# Antibody variants against a PTS transporter IIB subunit

The target was subunit IIB of a PTS sugar transporter from Mediterraneibacter, or possibly one domain of it. The site comprised a loop and the helix following it, a lysine on a strand, and a second patch of helix and loop.

Target sequence: MQGRPVKILIACGSGIATSTLAAQGVREICEERGIEAVIQKSNMSEVMSKASQVDIVFTTNMYREELPVPLMSVTALITGIGEEAVKKKCGDLLEEVASKI

Starting antibody Fv: VH: DVQLQESGPSLVKPSQTLSLTCSVTGDSITLGFWSWIRKFPGNRLEYMGYVLRKGRKGYNPSLKSRISITRDTSKNQYYLDLNSVTTEDTATYYCANLEYGYWGQGTLVTVSA VL: DIVLTQSPATLSVTPGNSVSLSCRASQSVHDDLHWYQQKSHESPRLLIKAASTLASGIPSRFSGSGSGTDFTLSINSVETEDFGMYFCQQSYDVNFTFGGGTKLEIK

Modelled complex:
């Protein structure tokens, strides 16, 4: 199906557990969808420089700059509010990205 | 003001289950990140795991077969169950919300025959 | 597991002097490194989050620096209330880990 693992960047502002929990949530979605992925984390200031090295960026903060790859908020994976809708959207986007690599 | 308070037995026999309660006042546990951490003799801290809203939880792999963290939002409490304890489980146990730096006062649990 | 190694194990200082405490990670944890203080018979108290951000209510004599694998907690002009244990903690990986601690004691 996919030729290589999807390269995922998880970007968060600050917080002791937020980026770690977001990464865990995305990893679980990948596992449920059968998507191989490699996940790395960064702070928000590094997003632009690292975006060219990955296939997709997920954030838990507002990011307004255009990126060369798809960008999606996954804040709902932390708060639980609207989580099922975000899980579906996240998984669908990951499947789309995986089909193009 | 948010306060966390551990309660439970101070002495547990080997092979039994260690069960602790964290009572939270000043905030609802319905939302947020609620953890258990323990400190062994010699000042080594070990993160044990967490429970989050909607039953999302995560456990330290070294404990995964023995640990359960659950919650009861109607009592505003969350719980630690650690099965099959040995003397190596003797420690001070803390409940905590690490996102905001809230910790209980800690409770010493001794595992001894 | 990501191992955090703190040095020195014990640091003796005369109040009024400044000190630096080291935390080294076995792999990069980026900025996801936090510092706690624990005094005798007390619970840990968050001092610094995300390597360098001072936690609410913490005196400005505390500061943190570093990224990746090497981190430093600095205390300018140590006060008598600062004696106790200091721990670093990483949250880069979901299996959070703590350093072994540094004891800050009166010289």
């Amino acid at each position: 199906m996919q030729g290589r693992p999807v390269k995922i960047l998880i970007a968060c502002g600050s917080g002791i557990a937020t980026s770690t929990l977001a990464a865990q949530g995305v990893r679980e979605i990948c596992e449920e969808r059968g998507i191989e992925a490699v996940i790395q984390k960064s702070n928000m200031s590094e997003v632009m420089s690292k975006a060219s090295q990955v296939d997709i960026v997920f954030t838990t903060n507002m990011y307004r700059e255009e990126l060369p790859v798809p960008l999606m908020s996954v804040t709902a994976l932390i708060t639980g509010i609207g989580e099922e809708a975000v899980k579906k959207k996240c998984g669908d986007l990951l499947e789309e990205v995986a089909s193009k690599i | 003001d948010v306060q966390l308070q551990e309660s439970g037995p101070s002495l547990v026999k080997p092979s039994q289950t260690l069960s602790l309660t964290c009572s939270v006042t000043g905030d609802s546990i319905t939302l947020g990140f609620w953890s258990w951490i323990r400190k062994f003799p010699g000042n080594r801290l070990e993160y044990m795991g967490y429970v989050l809203r909607k039953g999302r939880k995560g456990y330290n792999p070294s404990l995964k077969s023995r640990i359960s963290i659950t919650r009861d939002t109607s009592k505003n409490q969350y719980y630690l169950d650690l099965n099959s304890v040995t003397t190596e489980d003797t420690a001070t146990y803390y409940c905590a919300n690490l996102e905001y730096g809230y910790w209980g006062q800690g409770t010493l649990v001794t595992v001894s025959a | 597991d990501i191992v955090l190694t703190q040095s020195p194990a014990t640091l003796s200082v005369t109040p009024g002097n400044s000190v630096s405490l080291s935390c080294r990670a076995s792999q990069s944890v980026h900025d996801d490194l936090h510092w706690y203080q624990q005094k005798s018979h007390e619970s840990p108290r968050l001092l610094i989050k995300a390597a360098s951000t001072l936690a609410s209510g913490i005196p400005s004599r505390f500061s943190g620096s570093g990224s990746g694998t090497d981190f430093t907690l600095s205390i300018n002009s140590v006060e008598t209330e600062d004696f106790g244990m200091y721990f670093c903690q990483q949250s880069y990986d979901v299996n959070f880990t703590f350093g072994g601690g540094t004891k800050l004691e009166i010289k």

Numbering runs sequentially along each chain. Antibody residues carry the prefix VH or VL, and unprefixed residues belong to the target. All structures and outcomes here were computed, and none was measured in a laboratory.

At the start, VH E99 sat beside G15, A17 and T18, while VL loops met I16, T20 and K41, and CDR-H2 reached L77 and G80. Each variant was built on and compared with the baseline, the best design up to that point.

## The I16–T20 helix and K41

The predicted affinity of the VH E99Y and VL F96I variant came out far behind the baseline. VH E99, in CDR-H3, had hydrogen-bonded to T18 and the A17 backbone, while VL F96, in CDR-L3, had rested against A17 and T20. The variant could not be placed reliably on the target. Losing the carboxylate, the ring or both may have been responsible.

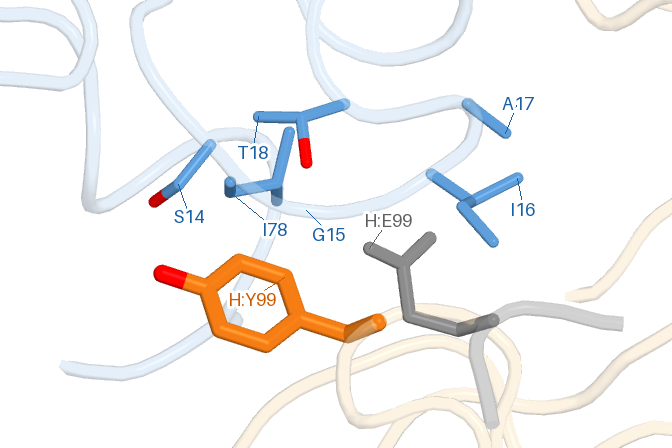
VH E99Y beside target residues S14–T18 and I78, with the old side chain gray, the new one orange and the target blue. Here and below, any dashes link polar atoms that lie close in one sampled model; a bond that most other predictions lack is treated as absent in the text.

Taken together, VL D31L and D32E in CDR-L1 appeared neutral for predicted binding and were not kept. The hydrogen bond from VL D31 to N43 disappeared, and VL E32 lay against K41 without the aspartate's salt bridge. Neither polar link seemed essential in this design.

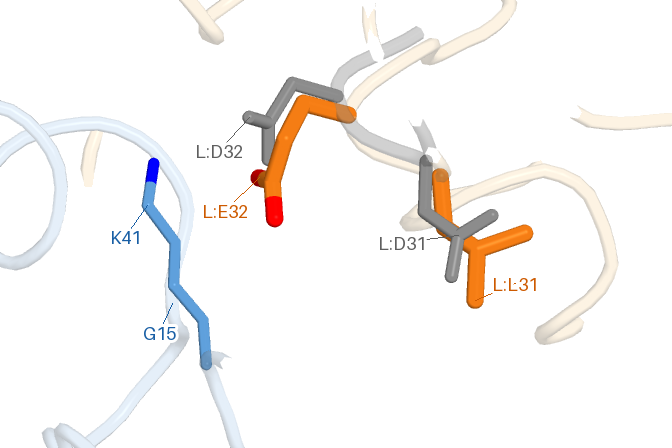
VL D32E and D31L with target G15 and K41, the old binder laid onto the new pose.

With VH Y50R and VL F96Q, modelled binding was greatly diminished. VH Y50, in CDR-H2, had only grazed L21 and Q24, whereas VL F96 had covered A17 and T20. No dependable pose emerged. Polar side chains may have suited this largely nonpolar surface poorly, though the two effects could not be separated.

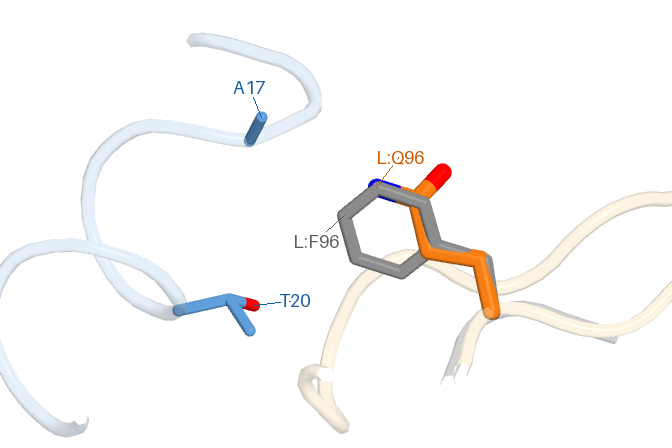
VL F96Q with target A17 and T20, the variant laid onto the earlier design's pose.

The variant carrying VH L31I, VL S91G and VL D93S came out even in predicted affinity, so the baseline stood. VL G91 gave up the serine's contacts with I16 but kept the backbone hydrogen bonds to T20 and K41, which need no side chain. The other two positions were marginal to the interface. New contacts from VH E99 to S14 and VL Y92 to R27 may have offset the loss.

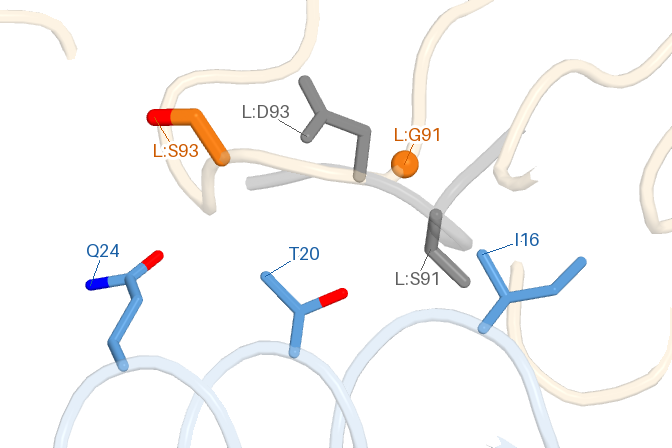
VL S91G and D93S near target I16, T20 and Q24.

Taken on its own, VH E99D appeared to favor binding in the prediction, and it became the baseline. The aspartate kept the glutamate's hydrogen bonds and added others to the backbone of I16 and T18, although VL S91 lost touch with I16. The first turn of a helix exposes backbone NH groups that welcome a carboxylate. The shorter, less flexible side chain probably suited that cradle better.

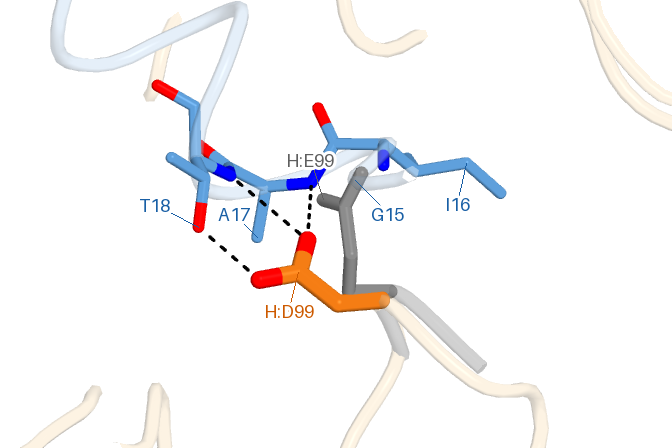
VH E99D with target G15–T18, the old binder laid onto the new pose.

## The L21–R27 face and the I78 patch

With VH L52Y, VL S91G and VL Y92L, predicted binding was preserved, and the baseline was unchanged. In CDR-H2, the tyrosine settled against L21 and I78, which the leucine had only brushed. The VL replacements changed little locally, but VL D32 lost packing with K41 and VL L46 with I16. Gains and losses may have cancelled.

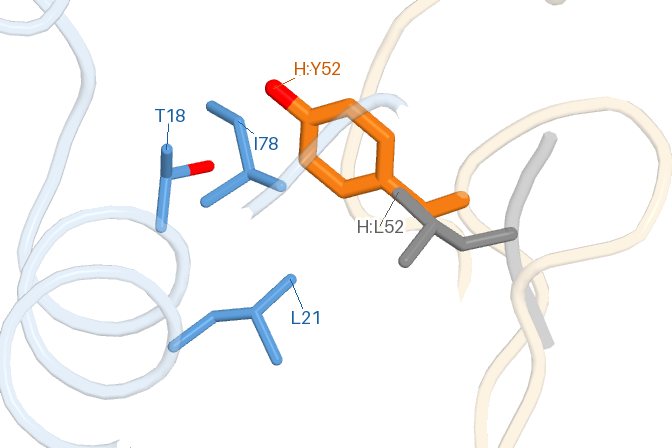
VH L52Y near target T18, L21 and I78.

The computed affinity of the VL Y92N, V94A and F96W variant fell far behind the baseline, and its pose was uncertain. VL Y92 had been peripheral, but VL V94 had lain against T20 and Q24, and VL F96 against A17 and T20. Alanine may have left a gap, or tryptophan may have crowded the helix.

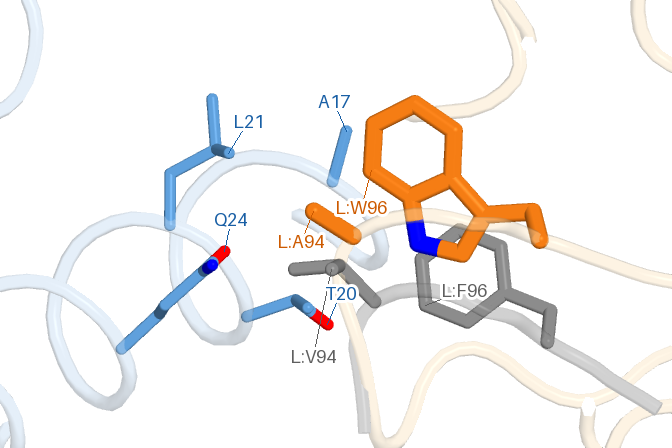
VL F96W and V94A near target A17, T20, L21 and Q24.

Together, VH L52Y, VH G55I and VL V29I appeared to favor predicted binding, and all were carried forward. VH Y52 spread across T18, L21 and I78, and VH I55 just reached T79 and G80, where glycine had made no lasting contact. VL I29, like the valine, stayed off the target, and VL K49 lost contact with I16. Broader nonpolar coverage by CDR-H2 plausibly helped, but no replacement was isolated.

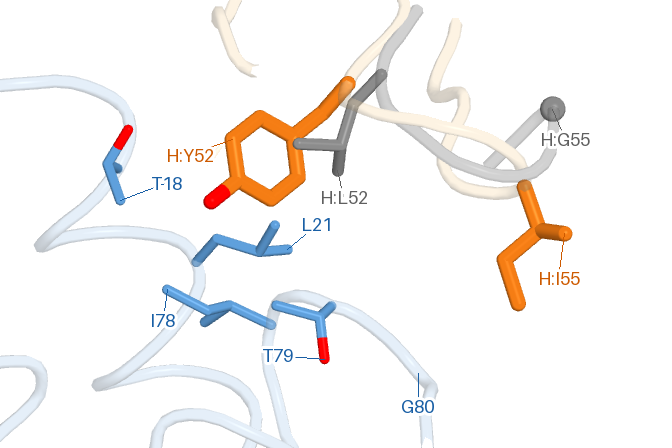
VH L52Y and G55I with target T18, L21 and I78–G80.

With VH Y50F, VH D99E and VL D32N, predicted binding was diminished. VH F50 actually sat more firmly against L21, and VH E99 reproduced the aspartate's hydrogen bonds. VL N32 traded the salt bridge with K41 for a neutral hydrogen bond. That lost charge could have mattered, as could the longer glutamate, whose disadvantage was not visible in the contacts.

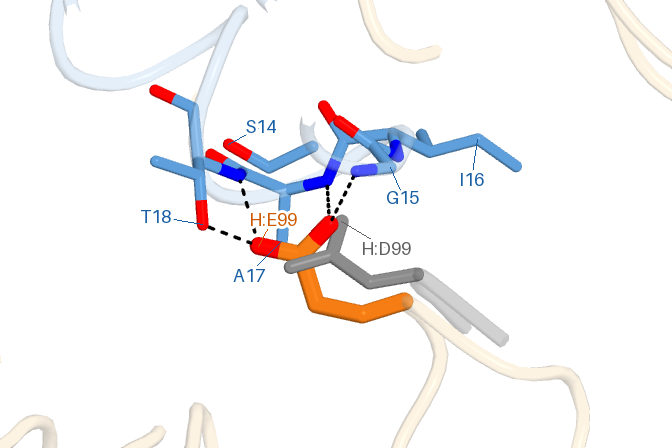
VH D99E beside target S14–T18.

Set against the baseline, the VH R53N and VL D93T variant came out ahead in predicted affinity and replaced it. The arginine had leaned on T79, whereas the compact asparagine hydrogen-bonded to its backbone. VL T93 only skimmed T20, Q24 and R27. Nearby, VH Y52 exchanged T18 and L21 for T79, and VH F33 picked up T18 and I78. The gain may have reflected this rearrangement as well as the new bond.

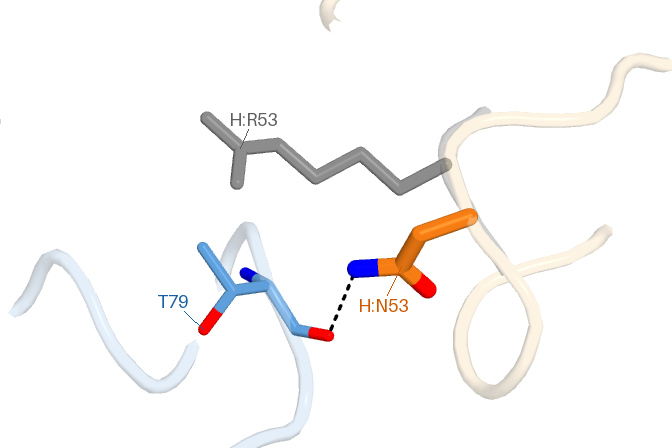
VH R53N beside target T79.

## The VL rim

Taken on its own, VL A55L appeared neutral for modelled binding and was not retained. Neither side chain at this CDR-L2 position held a contact with the target, so the extra bulk presumably had nothing to cover.

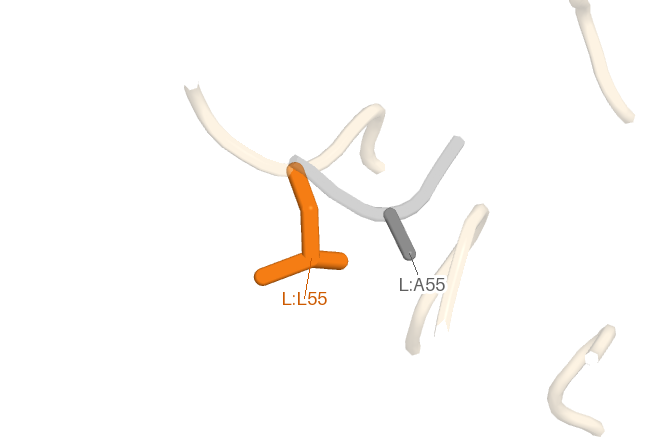
VL A55L, with no target residue close enough to be drawn.

With VL H30V, Y92I and V94P, predicted binding was enhanced, giving a new baseline. VL P94 nestled against T20, L21 and Q24, whereas the valine had engaged Q24 through packing and a backbone hydrogen bond. VL I92 surrendered the tyrosine's hold on R27, VL V30 lost a faint contact with I39, and VH R56 left L21. Proline may have compensated by stiffening CDR-L3 and fitting the helix, though it was never tested alone.

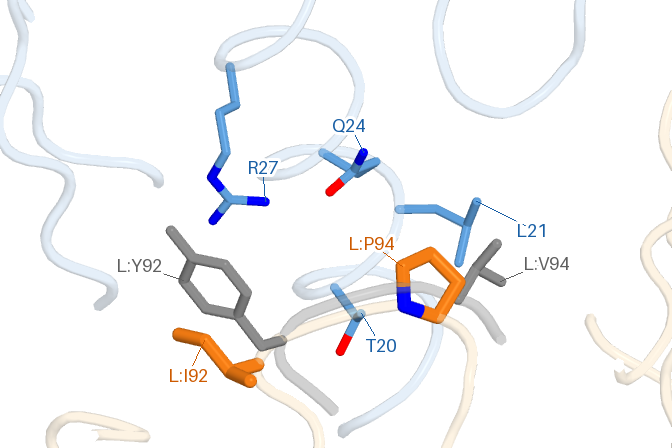
VL V94P and Y92I with target T20, L21, Q24 and R27.

## The L77–E83 patch

The predicted affinity of the VH I55G variant came out far behind the baseline. By this stage the isoleucine lay against G80 and I81, and glycine reached neither. VH Y52 also lost T79, and VH R56 lost its hydrogen bond to the L77 backbone. This single reversion suggested that the isoleucine both covered the target loop and steadied its own neighbors.

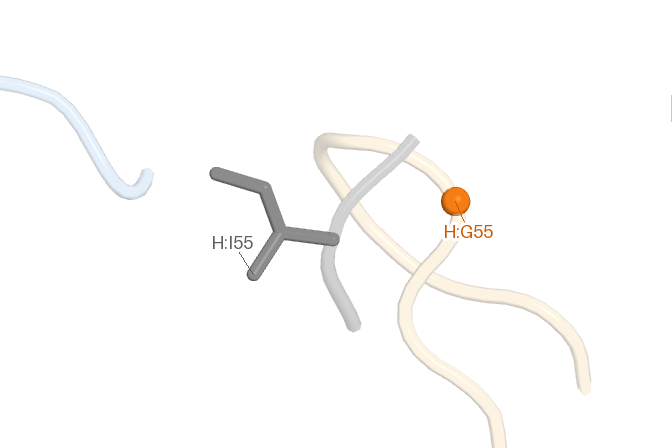
VH I55G, with the old binder laid onto the new pose and no target residue close enough to be drawn.

As a pair, VH R56H and VL I92V appeared to disfavor predicted binding. The arginine had hydrogen-bonded to the backbone of L77 and I78 and formed a salt bridge with E83. Histidine, shorter and mostly uncharged, kept the I78 bond and lay against I78 and G80, but lost L77 and E83. VL position 92 remained marginal, making the VH replacement the likelier cause.

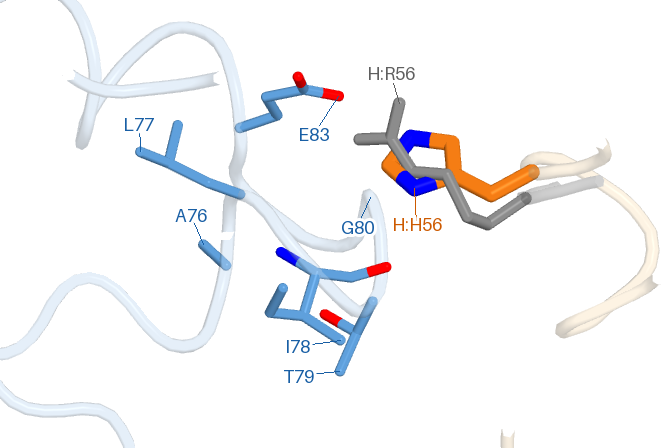
VH R56H with target A76–G80 and E83.

## The S14–T18 turn and its flanks

With VH I55A, VH D99R and VL D32K, modelled binding was greatly diminished, and no trustworthy pose was found. The original side chains had engaged G80 and I81, the start of the helix, and K41, respectively. Alanine offered less surface, arginine brought positive charge to backbone NH groups, and lysine risked repelling K41. Any of these could have contributed.

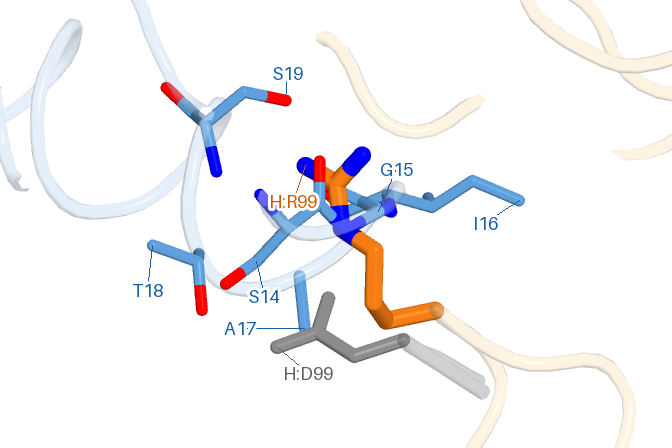
VH D99R with target S14–S19, the variant laid onto the earlier design's pose.

The VH D99T variant came out far behind the baseline in predicted affinity. Threonine touched S14 and G15 but made none of the aspartate's hydrogen bonds to I16, A17 and T18. VL K49 also lost I16, and VL S91 lost its backbone bond to K41. A small polar side chain was apparently no substitute for the carboxylate.

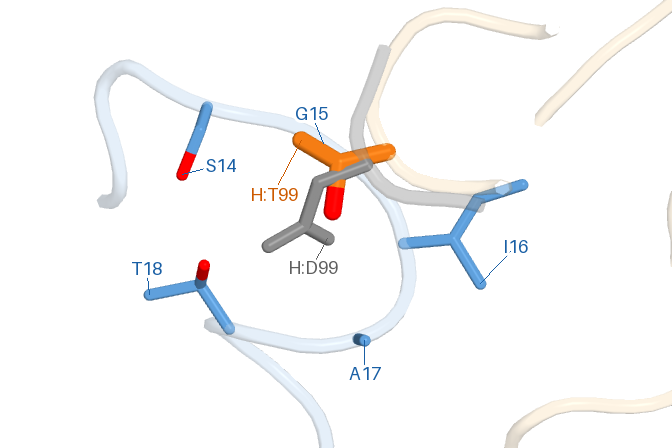
VH D99T beside target S14–T18.

## What the target asks of a binder

The best design carried VH L52Y, R53N, G55I and E99D, with VL V29I, H30V, Y92I, D93T and V94P. Its interface was modelled with confidence, and its predicted binding was far better than that of the starting antibody.

Final design: VH: DVQLQESGPSLVKPSQTLSLTCSVTGDSITLGFWSWIRKFPGNRLEYMGYVYNKIRKGYNPSLKSRISITRDTSKNQYYLDLNSVTTEDTATYYCANLDYGYWGQGTLVTVSA VL: DIVLTQSPATLSVTPGNSVSLSCRASQSIVDDLHWYQQKSHESPRLLIKAASTLASGIPSRFSGSGSGTDFTLSINSVETEDFGMYFCQQSITPNFTFGGGTKLEIK

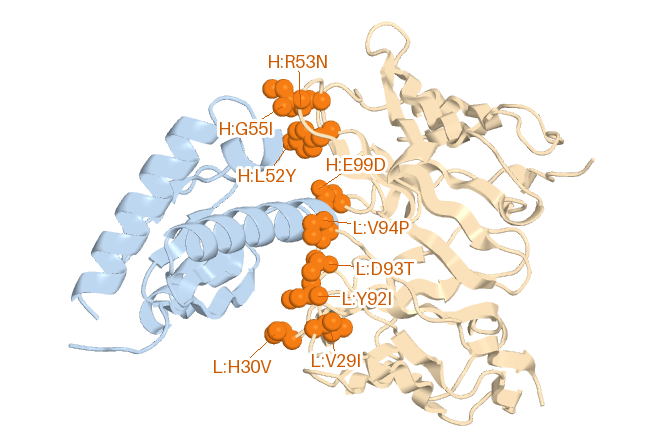
The whole final complex, with the target pale blue, the binder pale orange and side chains that differ from the start as orange spheres.

The predictions most clearly favored a short carboxylate at VH 99, facing the backbone of I16–T18, and a nonpolar side chain such as isoleucine at VH 55, against G80 and I81. Single replacements supported both.

Evidence from combined replacements favored arginine at VH 56 for the L77 and I78 backbone and E83, asparagine at VH 53 for the T79 backbone, and tyrosine at VH 52 over I78 and T79. Along the helix, it favored proline at VL 94 and phenylalanine at VL 96, with VH F33 supplying further aromatic cover. An acid at VL 32 suited K41, although the salt bridge was once lost without evident cost. VL 91 seemed to act mainly through its backbone, and leucine at VL 55 added nothing.

The predictions argued against removing the negative charge at VH 99 or stripping the side chain from VH 55. They also cautioned against replacing VL F96, since every variant that did so lost a reliable pose, though always in company with other replacements.